Fitting a nanobody to a strand and helix surface of a Gemmiger recombinase

A protein surface where a strand runs beside helices poses two chemical problems at once. The strand's backbone needs hydrogen-bond partners at the proper distance and angle, while the nonpolar side chains of the helices need shelter from water. A recombinase family protein from Gemmiger presented such a site to a nanobody. All structures and binding effects described here were estimated by computation, and none was tested by experiment.

Target sequence: MIVVECLYTSNEIEEETILREQQKRCLAAAASYGWAVRREVFEPLQLSARGMDDRTGIQTILDDVCNRRFDLLMIASMDRLSYDKEEVKAFLAEMGLNGISIFNVGSNTVTLASGWDLMAFIRQMISPENGGDAQ

Starting nanobody sequence: QVQLVEYGGGSVQAGGYLRLSCVASGSLLEFSLVGWYRQAPGKERELVASITSGGSTDYADSVKGRFTISRDNAKNTVYLQMNSLKPEDTAVYYCAALREGEFPILYWGQGTQVTVSS

Co-folded model of the target and the binder:
Amino acid sequence: MIVVECLYTSNEIEEETILREQQKRCLAAAASYGWAVRREVFEPLQLSARGMDDRTGIQTILDDVCNRRFDLLMIASMDRLSYDKEEVKAFLAEMGLNGISIFNVGSNTVTLASGWDLMAFIRQMISPENGGDAQ
Amino acid sequence: QVQLVEYGGGSVQAGGYLRLSCVASGSLLEFSLVGWYRQAPGKERELVASITSGGSTDYADSVKGRFTISRDNAKNTVYLQMNSLKPEDTAVYYCAALREGEFPILYWGQGTQVTVSS
Repeated sequence: MIVVECLYTSNEIEEETILREQQKRCLAAAASYGWAVRREVFEPLQLSARGMDDRTGIQTILDDVCNRRFDLLMIASMDRLSYDKEEVKAFLAEMGLNGISIFNVGSNTVTLASGWDLMAFIRQMISPENGGDAQ
Repeated sequence: QVQLVEYGGGSVQAGGYLRLSCVASGSLLEFSLVGWYRQAPGKERELVASITSGGSTDYADSVKGRFTISRDNAKNTVYLQMNSLKPEDTAVYYCAALREGEFPILYWGQGTQVTVSS
């Protein structure tokens, strides 16, 4: 069973709709694949606009990463992590070091951590008929 | 953003043939590996065939000699030619592609249904 955490962030002051739309997309995808959602993190603009070290929501996720509490981070797009390319690279490196992959729901892609068995992951993840219909 | 779309599914009788296409919206040259996978109702997903950017292929034992994977980089398309189809080949067929890099990225399509009648 793949265990996921979800990150939802706003880049606008009118944030309720933006956050709930991300939530709807991520939860629908997790349900369609039969994944267990362990944690959902909401970052309003005042939090998401900070540098990563000061974003307490993303830092909560990183604590779970360091303790290997989940398998896959779900996000609507890579912009939800940061608009700063160097911050994204550092974050991806930390995730990969701890064996945690990132599912980008908006592009329907996974950035793979090192050590993941690609074939085992494909068997569990790419299963819309089985996973979606069974949910 | 790159998308993969599967085409060519349908219904045929046993002994028939179909050709599936996996069309990438971006350049197929970005992918180190493209594969076809299938899942029948109530069964685990299995690899059917894969092809590397260098042209090396691999096949599941159950399809060797009957199926052929190929790629056309100019059309950004990977094909699966399926000959001598059997009822046990009935499944949804998915295309998946791996883009290598500092952080490898897996892409996959929505799938296309293949139904083989006795």

Residues are numbered sequentially along each chain, not by an antibody scheme, and all mutations were in the binder. In the starting model, the binder's CDR3 loop made backbone hydrogen bonds from P104 to target L112 and from L106 to target V110. Binder F103 rested against target K89, L92 and A93, while binder W108 lay among target F103, N108, T109, V110 and M125 and hydrogen-bonded to target Y33.

Once L98→F, L106→Y and Y107→S were in CDR3, predicted affinity was higher than at the start. F98 packed against target L112 and L118, which leucine had only grazed. Y106 kept the backbone bond and the contact with target L118, but traded target F121 for packing against V110 and I122. S107 hydrogen-bonded to target T109, on which tyrosine had merely leaned. The pose shifted, binder W108 gained a backbone bond to target N108, and binder E102 lost its salt bridge to target K89. Rings facing nonpolar residues and a hydroxyl facing threonine plausibly made a better match. All three mutations were carried forward as the running best.

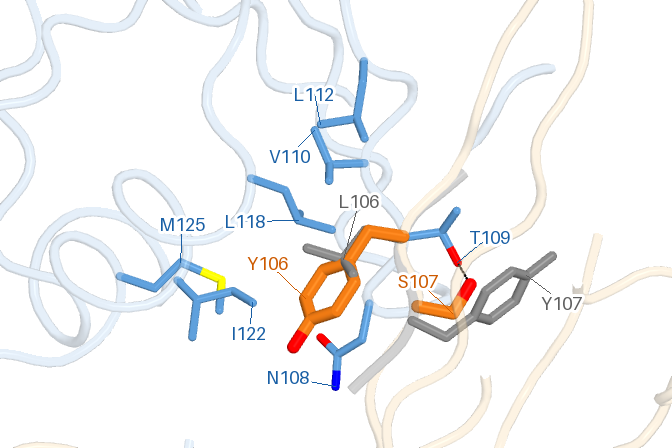
L106→Y and Y107→S near target T109, V110, L118 and I122, with old side chains gray, new ones orange and target residues blue. In every panel, a dashed line is a polar contact in that particular model; the discussion ignores those that don't recur across predictions.

For V34→T with I105→T, the prediction was improved binding relative to the running best. Position 34, in CDR1, had no lasting target contact before or after. T105 packed against target T109 and T111 as isoleucine had, and its branched shape and hydroxyl may have suited those polar neighbors. Binder Q1 also gained contacts with target M78 and T109, including a hydrogen bond to the latter. Neither mutation could be credited alone, and both were kept.

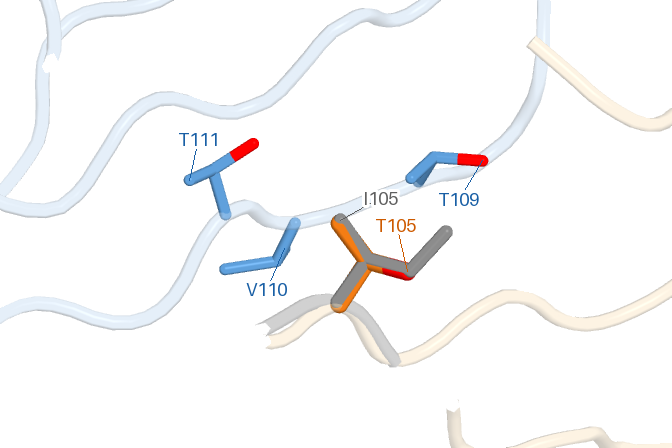
I105→T beside target T109, V110 and T111.

The variant with F98→L, Y106→L and S107→Y showed greatly diminished binding in the prediction. It restored three starting residues, removing the rings that had covered target L112, L118 and I122 and the serine bonded to target T109. No reliable bound arrangement emerged, and the running best stood.

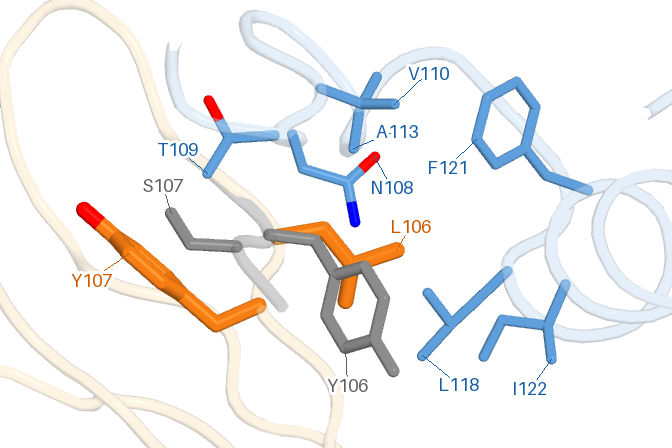
Y106→L and S107→Y with target T109, V110, L118, F121 and I122.

With P104→M and Y106→E in the sequence, expected affinity was far lower. The nanobody could not be placed with confidence, so its new contacts were unknown. A charged glutamate would probably be costly to bury where tyrosine had met target L118 and I122, though losing proline may also have mattered.

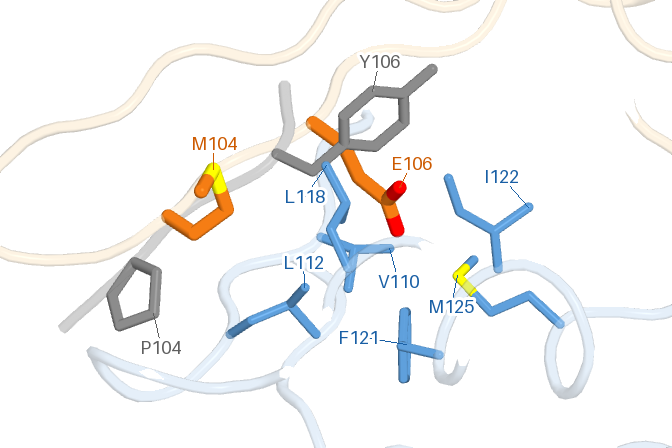
Y106→E and P104→M near target V110, L112, L118 and I122.

For P104→V alone, computed binding was much weakened relative to the running best. Valine kept the backbone bond to target L112, but neighboring binder T105 lost its packing against target T109 and T111. Proline's ring restricts backbone rotation, so it may have held the loop in a shape that fitted the strand.

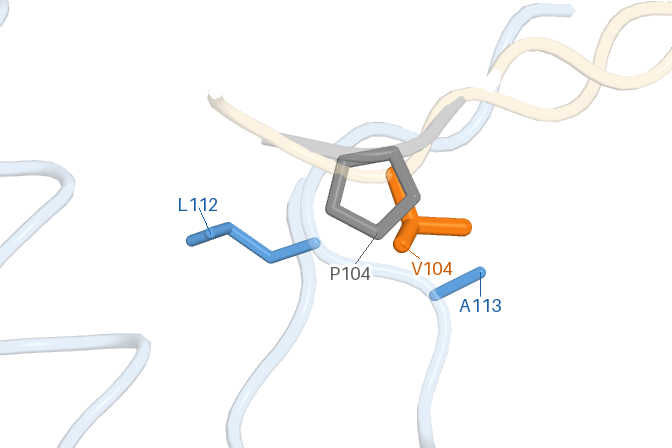
P104→V beside target L112 and A113.

The Y106→S variant had sharply diminished predicted binding, and its position on the target was uncertain. Serine could in principle make the same backbone bond to target V110, but it is too short to replace a ring against target L118 and I122. This single mutation suggested that tyrosine's bulk mattered and that a hydroxyl was not enough.

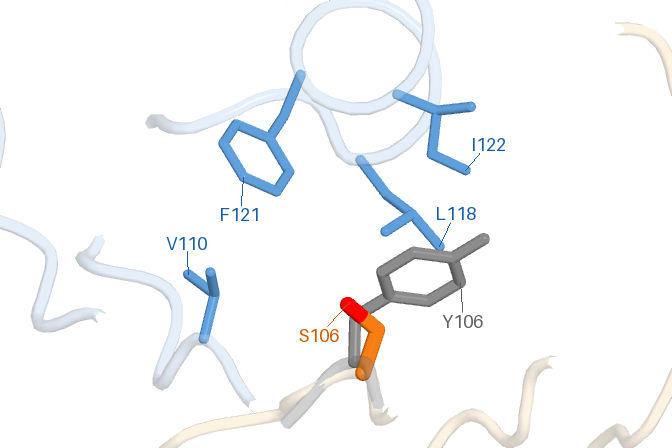
Y106→S laid onto the earlier design's pose, with target V110, L118, F121 and I122.

Once F103→W, Y106→W and S107→G were introduced, modeled affinity was far lower. Binder W103 kept target L92 but exchanged A93 for L112. W106 preserved the backbone bond and the packing against target L118 and I122, while G107 lost the hydrogen bond to target T109 and only brushed the strand. The missing hydroxyl, glycine's flexibility or the larger rings could each have contributed.

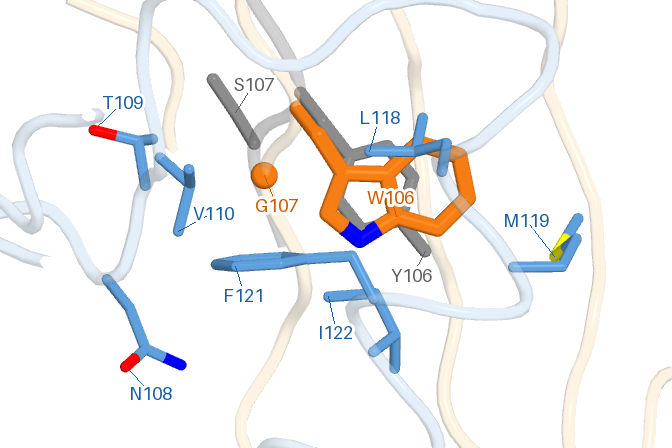
Y106→W and S107→G near target N108, T109, L118 and I122.

For F98→L with S107→W, the prediction was much weaker binding than for the running best. L98 lost target L118 and scarcely reached L112. W107 lay against target T109 without serine's hydrogen bond, and binder Q1 lost its own bond to that residue. The variant appeared to give up both nonpolar cover and polar pairing.

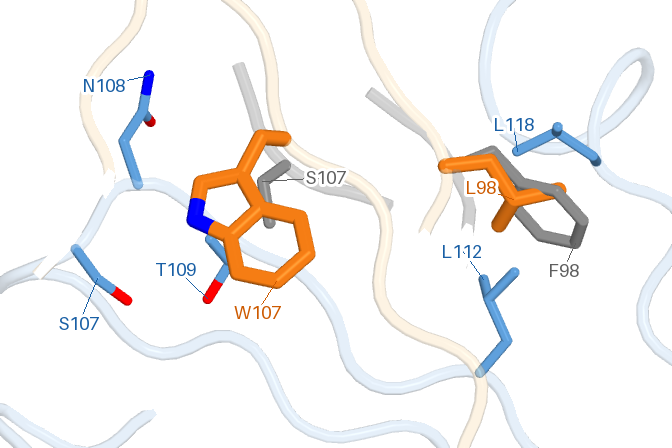
S107→W and F98→L in the binder, with target S107, N108, T109, L112 and L118.

The variant carrying F98→I, T105→R and Y106→S had greatly diminished computed binding and yielded no trustworthy complex. It removed both rings from target L118 and put a long, charged side chain where threonine had met target T109 and T111. Because Y106→S had been damaging alone, the result said little about the other two mutations.

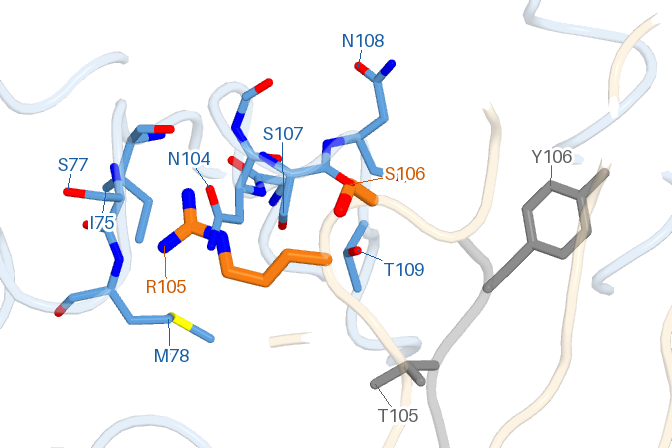
Y106→S and T105→R laid onto the earlier design's pose, with target M78, F103, N108 and T109.

Once L29→S was in CDR1, predicted affinity was higher. Neither residue made a steady target contact, so direct contacts did not explain the gain. Elsewhere, binder Y106 reached target M125, binder F103 regained target K89, and binder R45 exchanged packing against target M125 for I126, while binder Q1 left target M78. An indirect adjustment of the fit was possible. This variant became the running best.

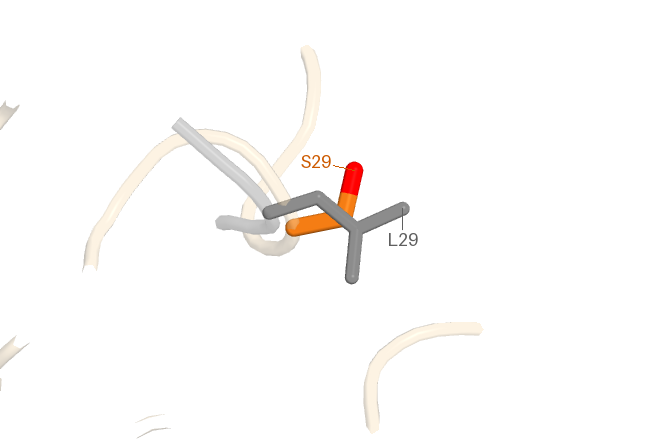
L29→S, with the old binder laid onto the new pose and no target residue close enough to draw.

For F98→I with P104→K, modeled binding was much weakened relative to the new running best. I98 still touched target L118, and K104 kept the backbone bond to target L112. However, binder F103 exchanged target A93 for T111, and binder Y106 lost target M125, suggesting that the pair disturbed how the rest of the loop sat.

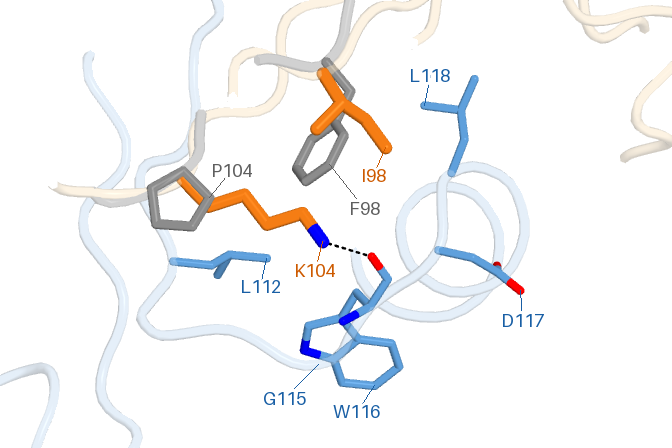
P104→K and F98→I near target L112, W116, D117 and L118.

The variant with P104→L and Y106→T showed strongly diminished predicted binding, with no dependable placement on the target. Threonine was probably too small to span target L118, I122 and M125 as tyrosine had, and the loop also lost proline's constraint beside target L112.

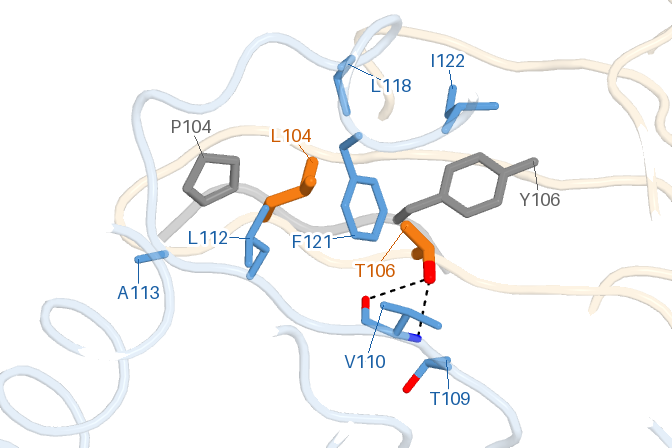
Y106→T and P104→L with target V110, L112, L118 and I122.

When F98→L, Y106→L and S107→Y were introduced again, now alongside binder S29, expected affinity was far lower. This time the contacts could be read. L98 touched target A113 instead of L118. L106 kept the backbone bond and met target L118 and F121, but lost I122 and M125. Y107 packed against target T109, which lost its hydrogen bonds to both that position and binder Q1. Backbone pairing apparently could not make up for the altered side chains.

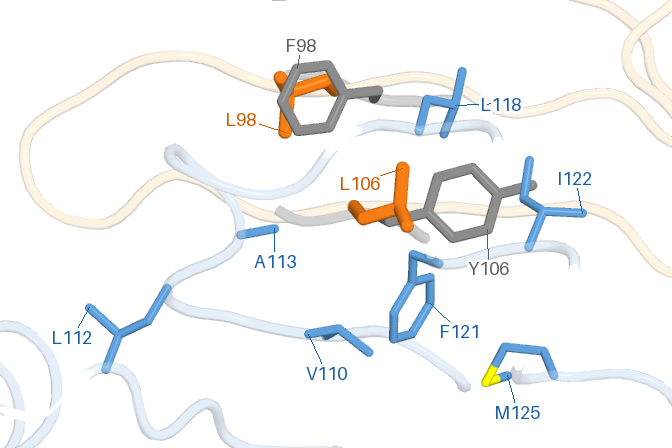
Y106→L and F98→L among target A113, L118, F121, I122 and M125.

For S107→Y alone, the prediction was greatly weakened binding relative to the running best. No convincing complex was obtained. Tyrosine carries its hydroxyl much farther from the backbone than serine does, so it probably could not reproduce the close hydrogen bond to target T109.

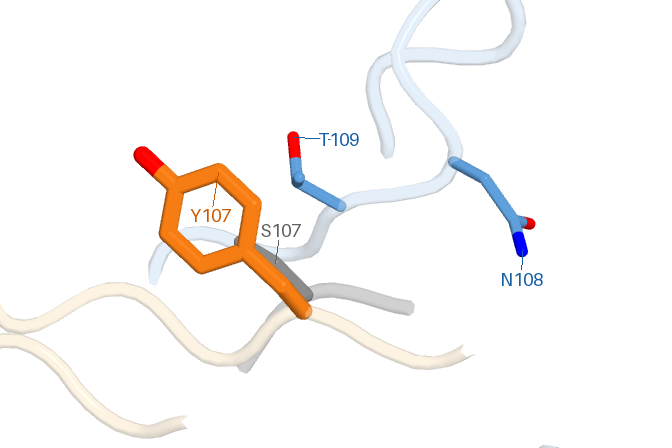
S107→Y beside target N108 and T109.

The P104→L variant had much diminished computed binding. Leucine kept the backbone bond to target L112 and added packing there, and binder E102 recovered its salt bridge to target K89, although binder Y106 lost target M125. The added contacts seemingly did not repay the loss of proline's shape.

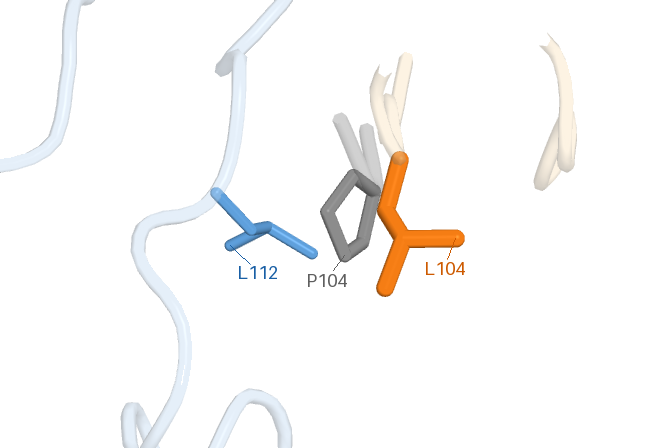
P104→L beside target L112.

With P104→E, Y106→S and S107→G in place, predicted affinity was far lower, and the bound arrangement was unresolved. The variant removed the proline near target L112, the ring against the target helix and the hydroxyl bonded to target T109. Their separate costs could not be distinguished.

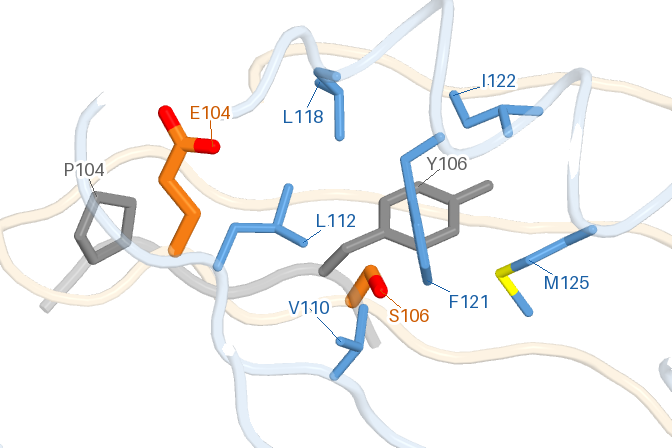
Y106→S and P104→E near target V110, L112, L118, I122 and M125.

For P104→I, modeled binding was much weakened relative to the running best. Isoleucine retained the backbone bond and packed against target L112, but binder Y106 lost target M125 and binder Q1 lost its hydrogen bond to target T109. As with valine and leucine, a nonpolar side chain did not substitute for proline, which again pointed to backbone geometry.

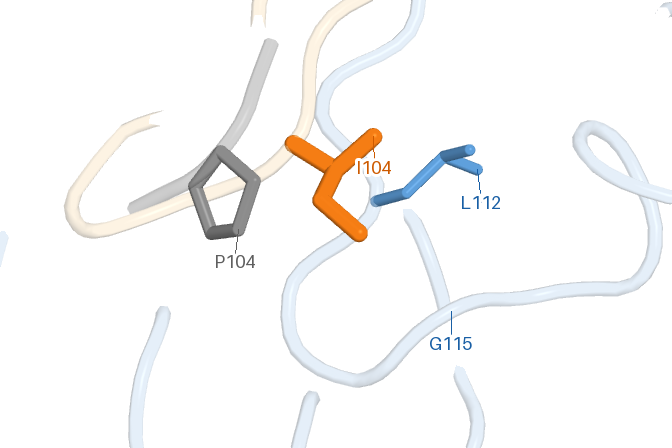
P104→I near target L112 and G115.

The best design overall combined L29→S, V34→T, L98→F, I105→T, L106→Y and Y107→S. Its interface was modeled with confidence, and it was predicted to bind far better than the starting nanobody.

Final sequence: QVQLVEYGGGSVQAGGYLRLSCVASGSLSEFSLTGWYRQAPGKERELVASITSGGSTDYADSVKGRFTISRDNAKNTVYLQMNSLKPEDTAVYYCAAFREGEFPTYSWGQGTQVTVSS

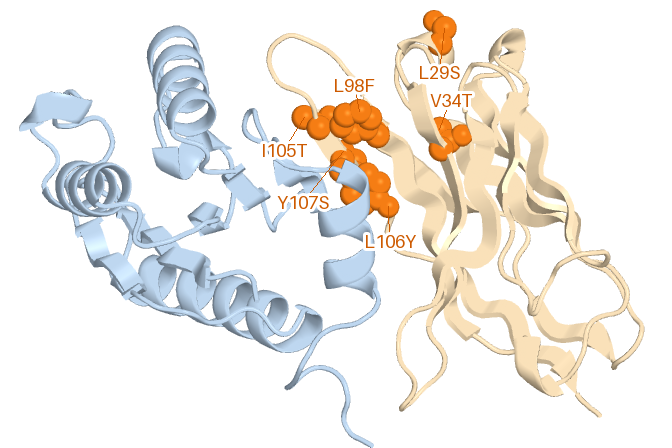
The whole final complex, with the target pale blue, the binder pale orange and side chains that differ from the start as orange spheres.

The predictions favored a CDR3 that paired its backbone with the target, through binder P104, Y106 and the adjoining framework W108 bonding to target L112, V110 and N108 respectively. Single mutations gave the clearest support to proline at binder position 104, tyrosine's large ring at 106 against target L118, I122 and M125, and serine's short hydroxyl at 107 beside target T109. Phenylalanine at 98, against target L118, and threonines at 105 and 34 were favored only in combinations, while serine at 29 helped without a steady contact. Binder F103 and W108 supplied further aromatic packing, and Q1 and R45 added hydrogen bonds, though none of these was varied alone. The predictions argued against replacing the proline, even for extra contacts, against small or charged residues at 106, and against bulky rings at 107.